The target was an HTH OST-type domain-containing protein from Burkholderiales, possibly a single domain of it: MGAAGCVSALREAIFALAVDGWASVDAAADWISAQYPDQTPEKYGCRTWRQVIHESRRFDLRYRDEDCRKQAWYQERTKVQKVGR

The starting binder was a 124-residue nanobody: QVQLQESGGGLEQAGDSLRLSCAASGLTSNTYVSGWFRQAPGKEREFVAYIFGKSGSRYYTNSVKGRFTISRDNAKNTVYLQMNSLKPEDTAVYYCARSTNFGIIRDEGTYDYWGQGTQVTVSS

Structure prediction before any mutation:
């Protein structure tokens, strides 16, 4: 699936933006809105891309200090095996 | 016509700091990404850092993380690279680049406009 779905758009944004496998959520939102303007958080029932990332369960979220505020970063999650609950 | 001009290069000692500037002329406000690349003698040009979008999100290649900072001043249409804790392996010609298009931002082929380069030399 190309960039038709919100999860696919987020994965493509990682590919385009990431240097170490992590991409800024704000940068991804900018990238997707310009590249695929019909892909919006609302299509996934969410208000923000951060919420889409969290609700999809496909990505890890991490916060990093940039300047004087924390910014959200995401990477594609490796599927977690059900071992030792 | 768009022109980018780097400045600030020079000869430094290991551990020193240096700030590069990249002023743009002729370019309007539709730049999506500004980046720095570098090329050491006999090597391919490699990605160093970029700053992207309205958010100003910054990315760095691993070898400069924590030492280099990219920034911009939109009013002056200028992008900076602050280089701290310089190492001899940072010796290279540094190029600034800009793109009005989308693509793989760490790939040099994505960038439409390039400066002439400024030499940074770091001795041990």
């Amino acid at each position: 699936m190309g960039a038709a779905g919100c999860v696919s758009a987020l994965r493509e944004a990682i590919f385009a933006l990431a240097v170490d496998g992590w991409a800024s959520v704000d940068a991804a939102a900018d990238w997707i809105s310009a590249q695929y303007p019909d892909q919006t958080p609302e299509k996934y029932g969410c208000r923000t891309w951060r919420q889409v990332i969290h609700e999809s369960r496909r990505f890890d979220l991490r916060y990093r200090d940039e300047d004087c505020r924390k910014q959200a970063w995401y990477q594609e999650r490796t599927k977690v095996q059900k071992v030792g609950r | 016509q768009v022109q980018l001009q780097e400045s600030g290069g020079g000869l430094e000692q290991a551990g020193d700091s240096l700030r590069l500037s990249c002023a743009a002329s002729g370019l309007t406000s539709n730049t999506y990404v500004s980046g720095w690349f570098r090329q050491a003698p006999g090597k391919e040009r490699e990605f160093v850092a970029y700053i992207f979008g309205k958010s100003g999100s910054r990315y760095y290649t691993n070898s400069v993380k924590g030492r280099f900072t990219i920034s911009r001043d939109n009013a002056k249409n200028t992008v900076y690279l602050q280089m701290n804790s310089l190492k001899p392996e940072d010796t290279a010609v540094y190029y600034c680049a800009r793109s009005t298009n989308f693509g793989i931002i760490r790939d040099e082929g994505t960038y439409d406009y390039w400066g002439q380069g400024t030499q940074v030399t770091v001795s041990s």

The site comprised the target's helical residues Phe15 to Leu17, Asp26, Ala27, Asp30, Trp31, Ala34 and Gln35, loop residues including Ala18 to Asp20 and Asp67, and strand residues including Arg64 and Trp73. Numbering runs sequentially along each chain and follows no antibody scheme. Every structure and binding outcome here was computed, not measured.

The starting nanobody, the initial lead, had no reliable pose on the target. The first mutant carried Tyr50Asn and Ser57Arg in CDR2, where neither old residue had assignable contacts. With these mutations, engagement was predicted to be impaired. No pose emerged to explain why.

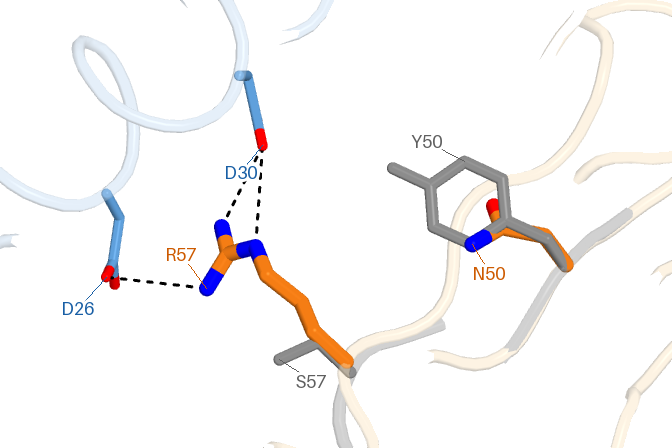
Tyr50Asn and Ser57Arg near target Asp26 and Asp30, with the old binder laid onto the new pose, old side chains gray, new ones orange and target residues blue. The close-ups each come from a single predicted structure, whose polar contacts are dashed; only those that persist from model to model count as bonds in the text.

Thr100Val and Asn101Arg replaced two small polar CDR3 residues, also without known partners. This mutant was a worse predicted binder than the current lead and remained unplaced.

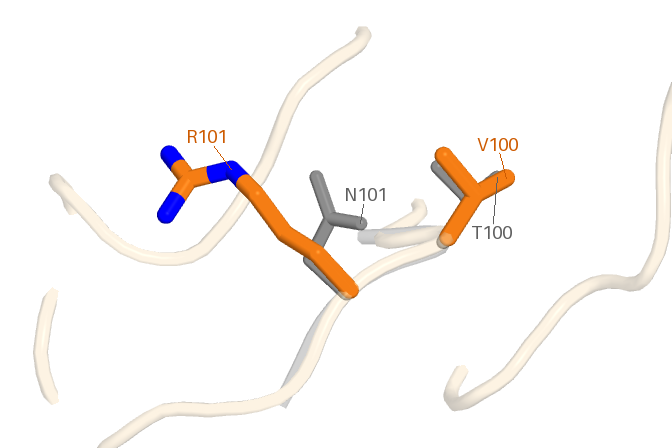
Thr100Val and Asn101Arg, with no target residue close enough to draw.

Arg58Ala removed a CDR2 charge, while Phe102Tyr and Ile105Leu made conservative changes in CDR3. The trio was expected to weaken the complex, and again no dependable contacts appeared.

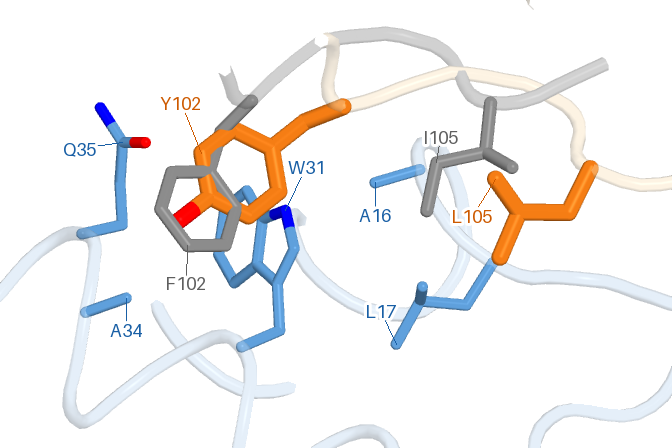
Phe102Tyr and Ile105Leu beside target Ala16, Leu17, Trp31, Ala34 and Gln35.

Arg58Ala was next paired with Ile104Asn, which made a hydrophobic CDR3 position polar. The computed result was a loss relative to the current lead, with no settled binding mode.

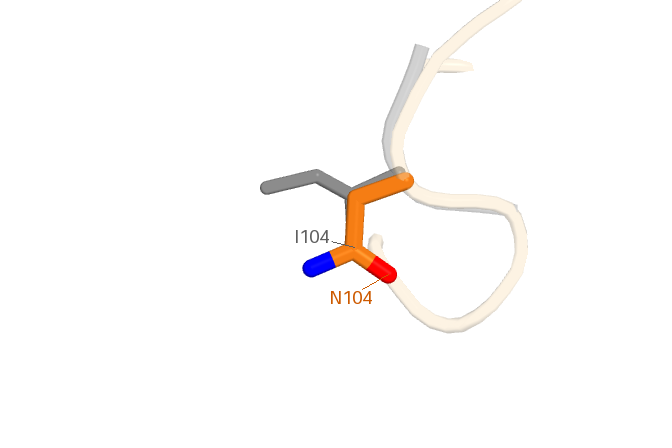
Ile104Asn, with the old binder laid onto the new pose and no target residue close enough to draw.

Lys54Val, Arg58Lys and Tyr59Asn stripped a charge and an aromatic ring from CDR2. The changes seemed to hurt predicted binding, for reasons the uncertain model could not show.

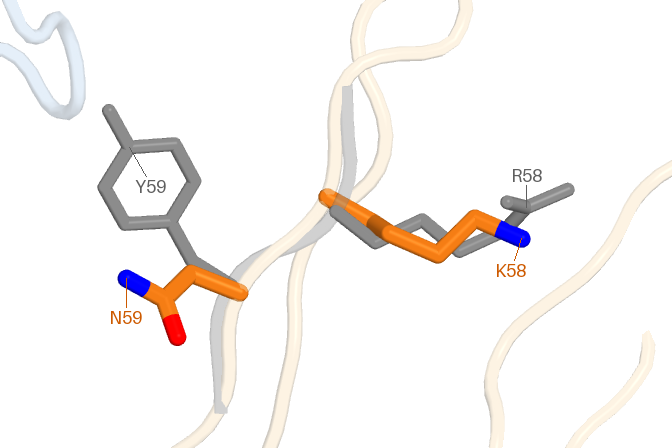
Arg58Lys and Tyr59Asn, with the old binder laid onto the new pose and no target residue within drawing range.

Asn30Ser in CDR1 was combined with Ile104Arg and Ile105Leu in CDR3. The computed call was unfavorable, and the binder's position stayed unresolved.

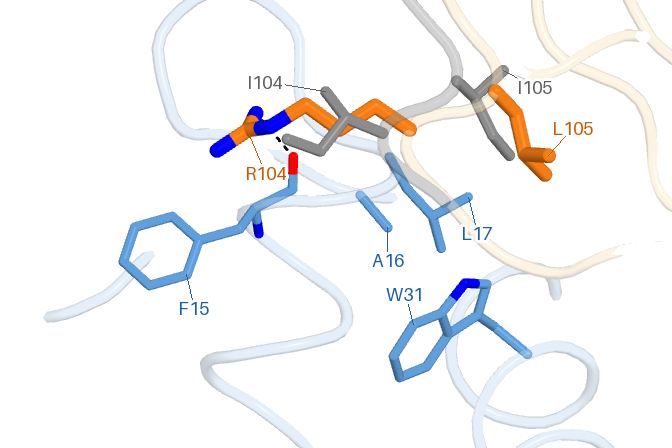
Ile104Arg and Ile105Leu beside target Phe15, Ala16, Leu17 and Trp31.

Lys54Tyr and Ser57Ala in CDR2 came with Gly103His, which put a side chain on a flexible CDR3 position. Engagement was predicted to suffer, still without a trustworthy pose.

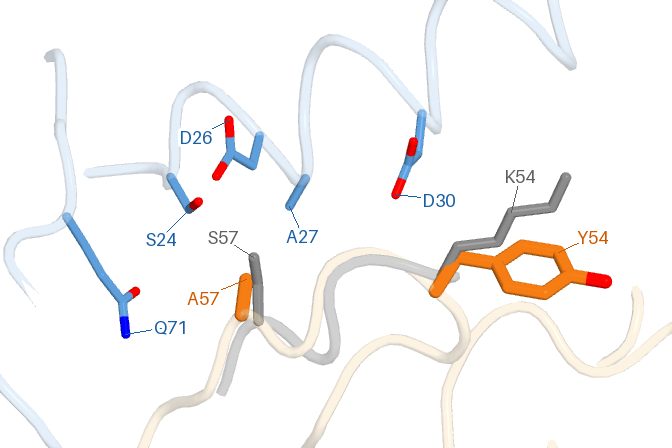
Lys54Tyr and Ser57Ala near target Ser24, Asp26, Ala27, Asp30 and Gln71.

Phe102Leu and Arg106Tyr changed two CDR3 residues that likewise had no defined contacts. This mutant was a far better predicted binder and became the current lead. In a now credible pose, Leu102 rested on target Trp31, Ala34 and Gln35. Tyr106 hydrogen-bonded to the backbone of target Phe15 and lay across Ala16, Leu17, Ala18 and Val19. A ring with a polar tip plausibly suited this stretch of nonpolar side chains and accessible backbone, although neither mutation was tested alone.

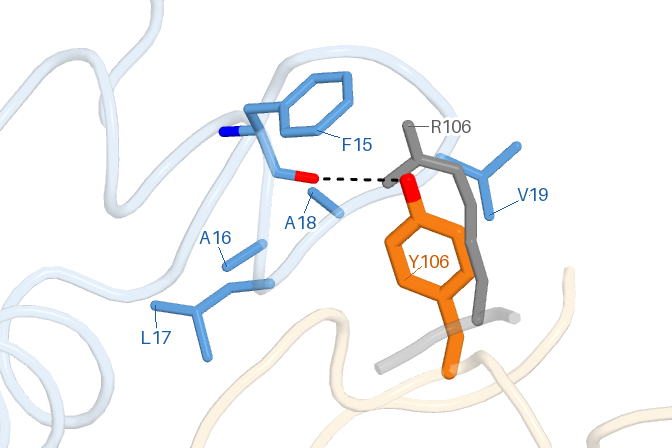
Arg106Tyr beside target Phe15, Ala16, Leu17, Ala18 and Val19.

Tyr50Trp, Ser55Lys and Ile105Leu were then added. In CDR2, Tyr50 had touched target Leu17 and hydrogen-bonded to its backbone, and Ser55 had hydrogen-bonded to target Asp30. Ile105 had shared a backbone hydrogen bond with target Ala16 and touched Leu17 and Trp31. The set was expected to strengthen the complex, and it became the current lead.

Trp50 kept the tyrosine's contacts, Leu105 kept all but Trp31, and Lys55 traded Asp30 for packing and a salt bridge with target Asp26. Elsewhere, binder Tyr59 reached target Val19 and binder Ile104 reached Ala16, while binder Tyr32 left Ala34. The new charge pair was a plausible contributor, but its share could not be isolated.

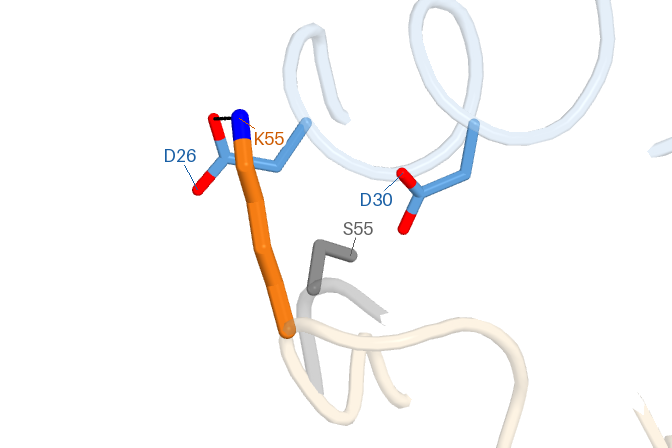
Ser55Lys beside target Asp26 and Asp30.

Trp50Tyr, Leu102Tyr and Tyr106Arg altered the residues facing, respectively, target Leu17, the Trp31 patch and the stretch from Phe15 to Val19. Predicted binding showed a loss relative to the current lead. Tyr50 retained the Leu17 contacts, and Tyr102 kept its patch and added a backbone hydrogen bond to Trp31. Arg106 hydrogen-bonded to the target backbone at Phe15 and Ala18 but packed only against Val19. Binder Ser57 also moved from target Ala27 to Trp73, among other shifts. Extra hydrogen bonds may not have repaid the lost nonpolar coverage.

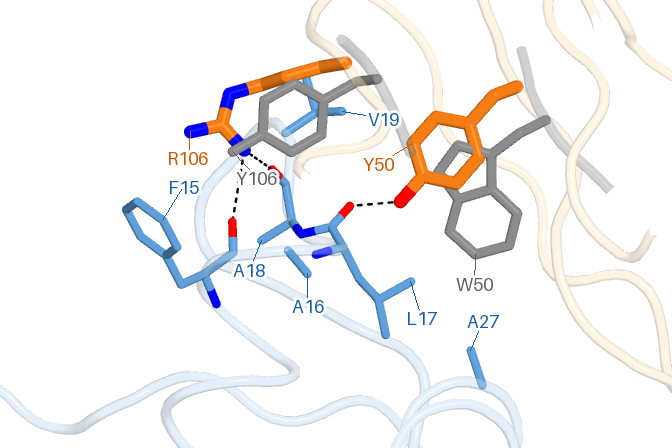
Tyr106Arg and Trp50Tyr with target Phe15 to Val19 and Ala27.

Another mutant combined Asn30Asp, Lys55Ser and Leu102Phe. Binder Asn30 had no steady contact, Lys55 had paired with target Asp26, and Leu102 had covered the Trp31 patch. The changes seemed to hurt predicted binding severely, and the pose was lost. Removing a positive charge and adding a negative one may have been costly against an acidic site. Yet Ser55 and an aromatic residue at 102 had each appeared in a well-defined pose, so neither clearly explained the collapse.

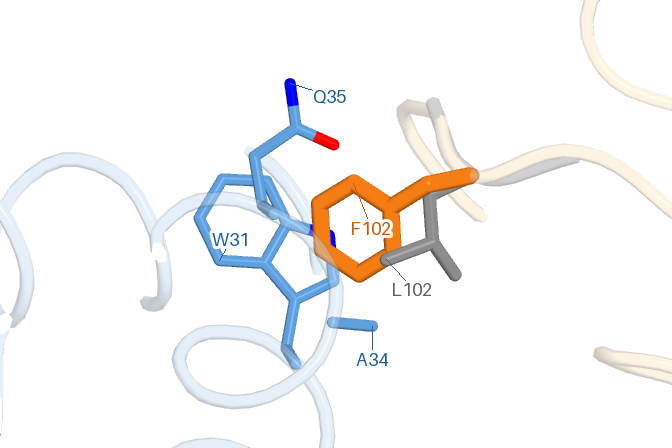
Leu102Phe with target Trp31, Ala34 and Gln35, the mutant laid onto the earlier design's pose.

Trp50Ser and Tyr106Asp replaced two rings that both touched target Leu17 and hydrogen-bonded to nearby backbone. The computed call was strongly unfavorable, with no reliable pose remaining. Short polar side chains probably could not cover this hydrophobic stretch.

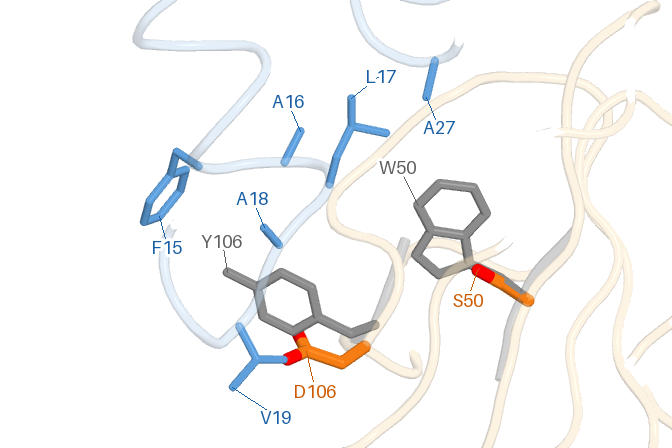
Trp50Ser and Tyr106Asp with target Phe15 to Val19 and Ala27, the mutant laid onto the earlier design's pose.

Gly56Thr, Tyr59Asn and Ile104Arg came together. Gly56 had no steady partner, and Ile104 had touched target Phe15 and Ala16. Tyr59 had packed against target Ala18, Val19 and Trp73 while hydrogen-bonding to Val19 and Asp20. Engagement was predicted to be impaired. Thr56 only grazed target Asp30 and Arg104 kept the isoleucine's partners, but Asn59 made just a hydrogen bond to the Leu17 backbone. Binder Trp50 lost its own bond there, and Tyr106 slipped off Val19. Losing the Tyr59 network was the likeliest cost.

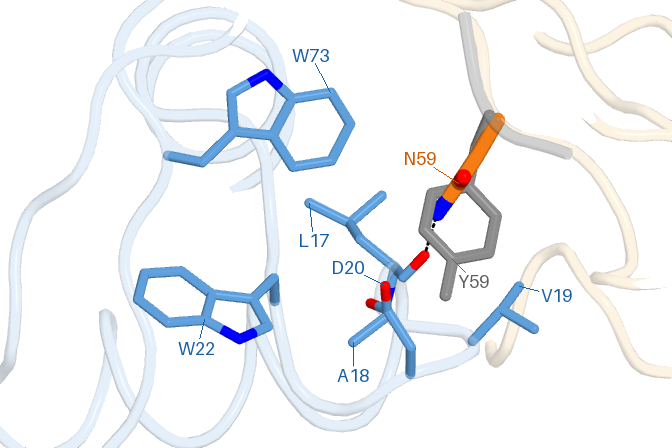
Tyr59Asn among target Leu17, Ala18, Val19, Asp20, Trp22 and Trp73.

Lys54Arg and Leu102Val were both conservative. Lys54 had made a backbone hydrogen bond to target Asp30, and Leu102 had sat on Trp31, Ala34 and Gln35. This mutant was a better predicted binder and became the current lead. Arg54 kept the hydrogen bond and added a salt bridge to Asp30, while Val102 held the same three partners, though binder Tyr59 stopped packing on Val19. Arginine's longer reach offered a likely explanation, but the smaller valine may also have helped.

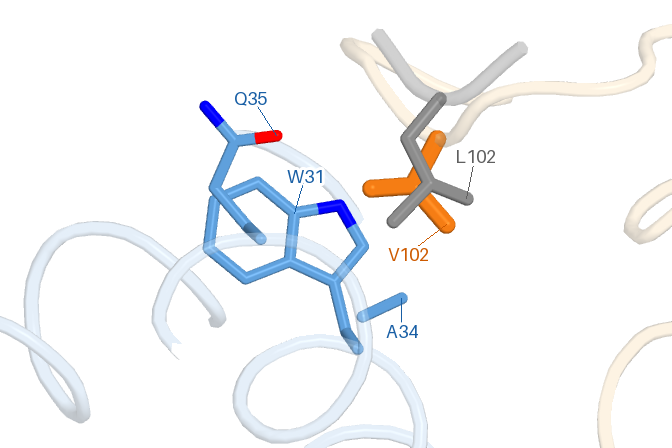
Leu102Val against target Trp31, Ala34 and Gln35.

Val102Pro and Ile104Phe changed the CDR3 residues lying on the target's Trp31 patch and on Phe15 and Ala16. The pair was expected to weaken the complex. Both new residues kept the same partners, so the contacts did not explain the result. Proline's rigidity or phenylalanine's bulk may have strained the loop.

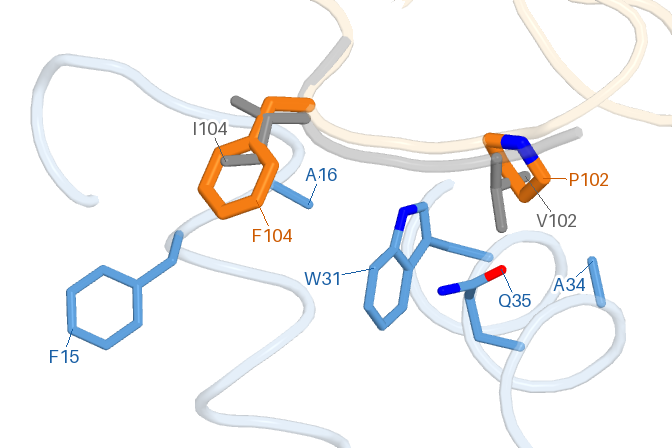
Val102Pro and Ile104Phe with target Phe15, Ala16, Trp31, Ala34 and Gln35.

Lys55Ser and Leu105Pro replaced the salt-bridge partner of target Asp26 and the residue that touched Leu17 and paired with the Ala16 backbone. The computed result was a large loss relative to the current lead, and the pose dissolved. Proline lacks an amide hydrogen and restricts the chain, so it may have broken the backbone pairing, compounding the missing charge.

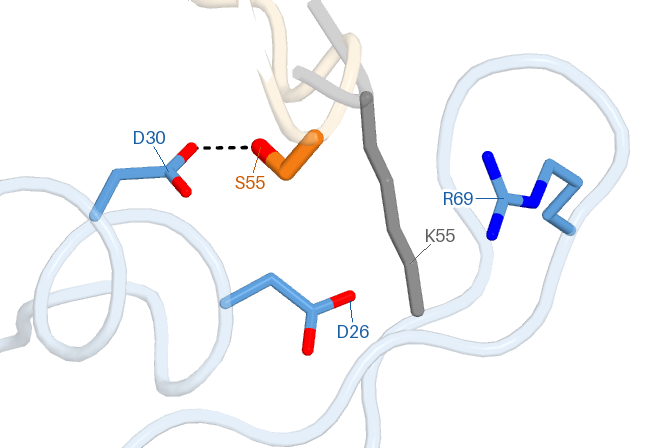
Lys55Ser near target Asp26, Asp30 and Arg69.

The best design was therefore the Lys54Arg and Leu102Val mutant, predicted to bind far better than the start and with a confident interface. In all, it carried Tyr50Trp, Lys54Arg, Ser55Lys, Phe102Val, Ile105Leu and Arg106Tyr: QVQLQESGGGLEQAGDSLRLSCAASGLTSNTYVSGWFRQAPGKEREFVAWIFGRKGSRYYTNSVKGRFTISRDNAKNTVYLQMNSLKPEDTAVYYCARSTNVGILYDEGTYDYWGQGTQVTVSS

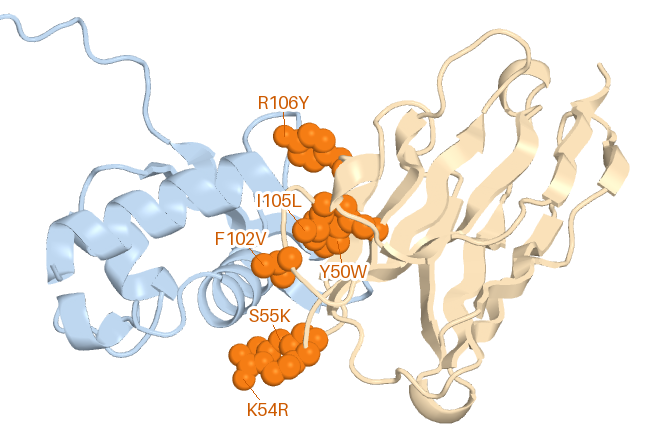
The whole final complex, with the target pale blue, the binder pale orange and side chains that differ from the start as orange spheres.

The predictions favored a binder that covered the target's nonpolar surface and answered its aspartates with positive charge. In CDR3, that meant a modest aliphatic residue at 102 on the Trp31 patch, isoleucine at 104 against Phe15 and Ala16, an aliphatic residue at 105 able to pair with the Ala16 backbone, and tyrosine at 106 along Phe15 to Val19. In CDR2, it meant aromatic rings at 50, 52 and 59, facing target Leu17, Trp31 and Trp73 respectively, with Tyr59 also hydrogen-bonding to Asp20. Binder Arg54, Lys55 and Arg58 met target Asp30, Asp26 and Asp67. Framework Lys65 lay close to the like charge of target Arg64 and was never varied.

The predictions disfavored mutants with short polar residues at 50, 59 or 106, proline at 102 or 105, or a return to serine at 55. Every mutant combined several mutations, so these preferences remained inferences about individual positions.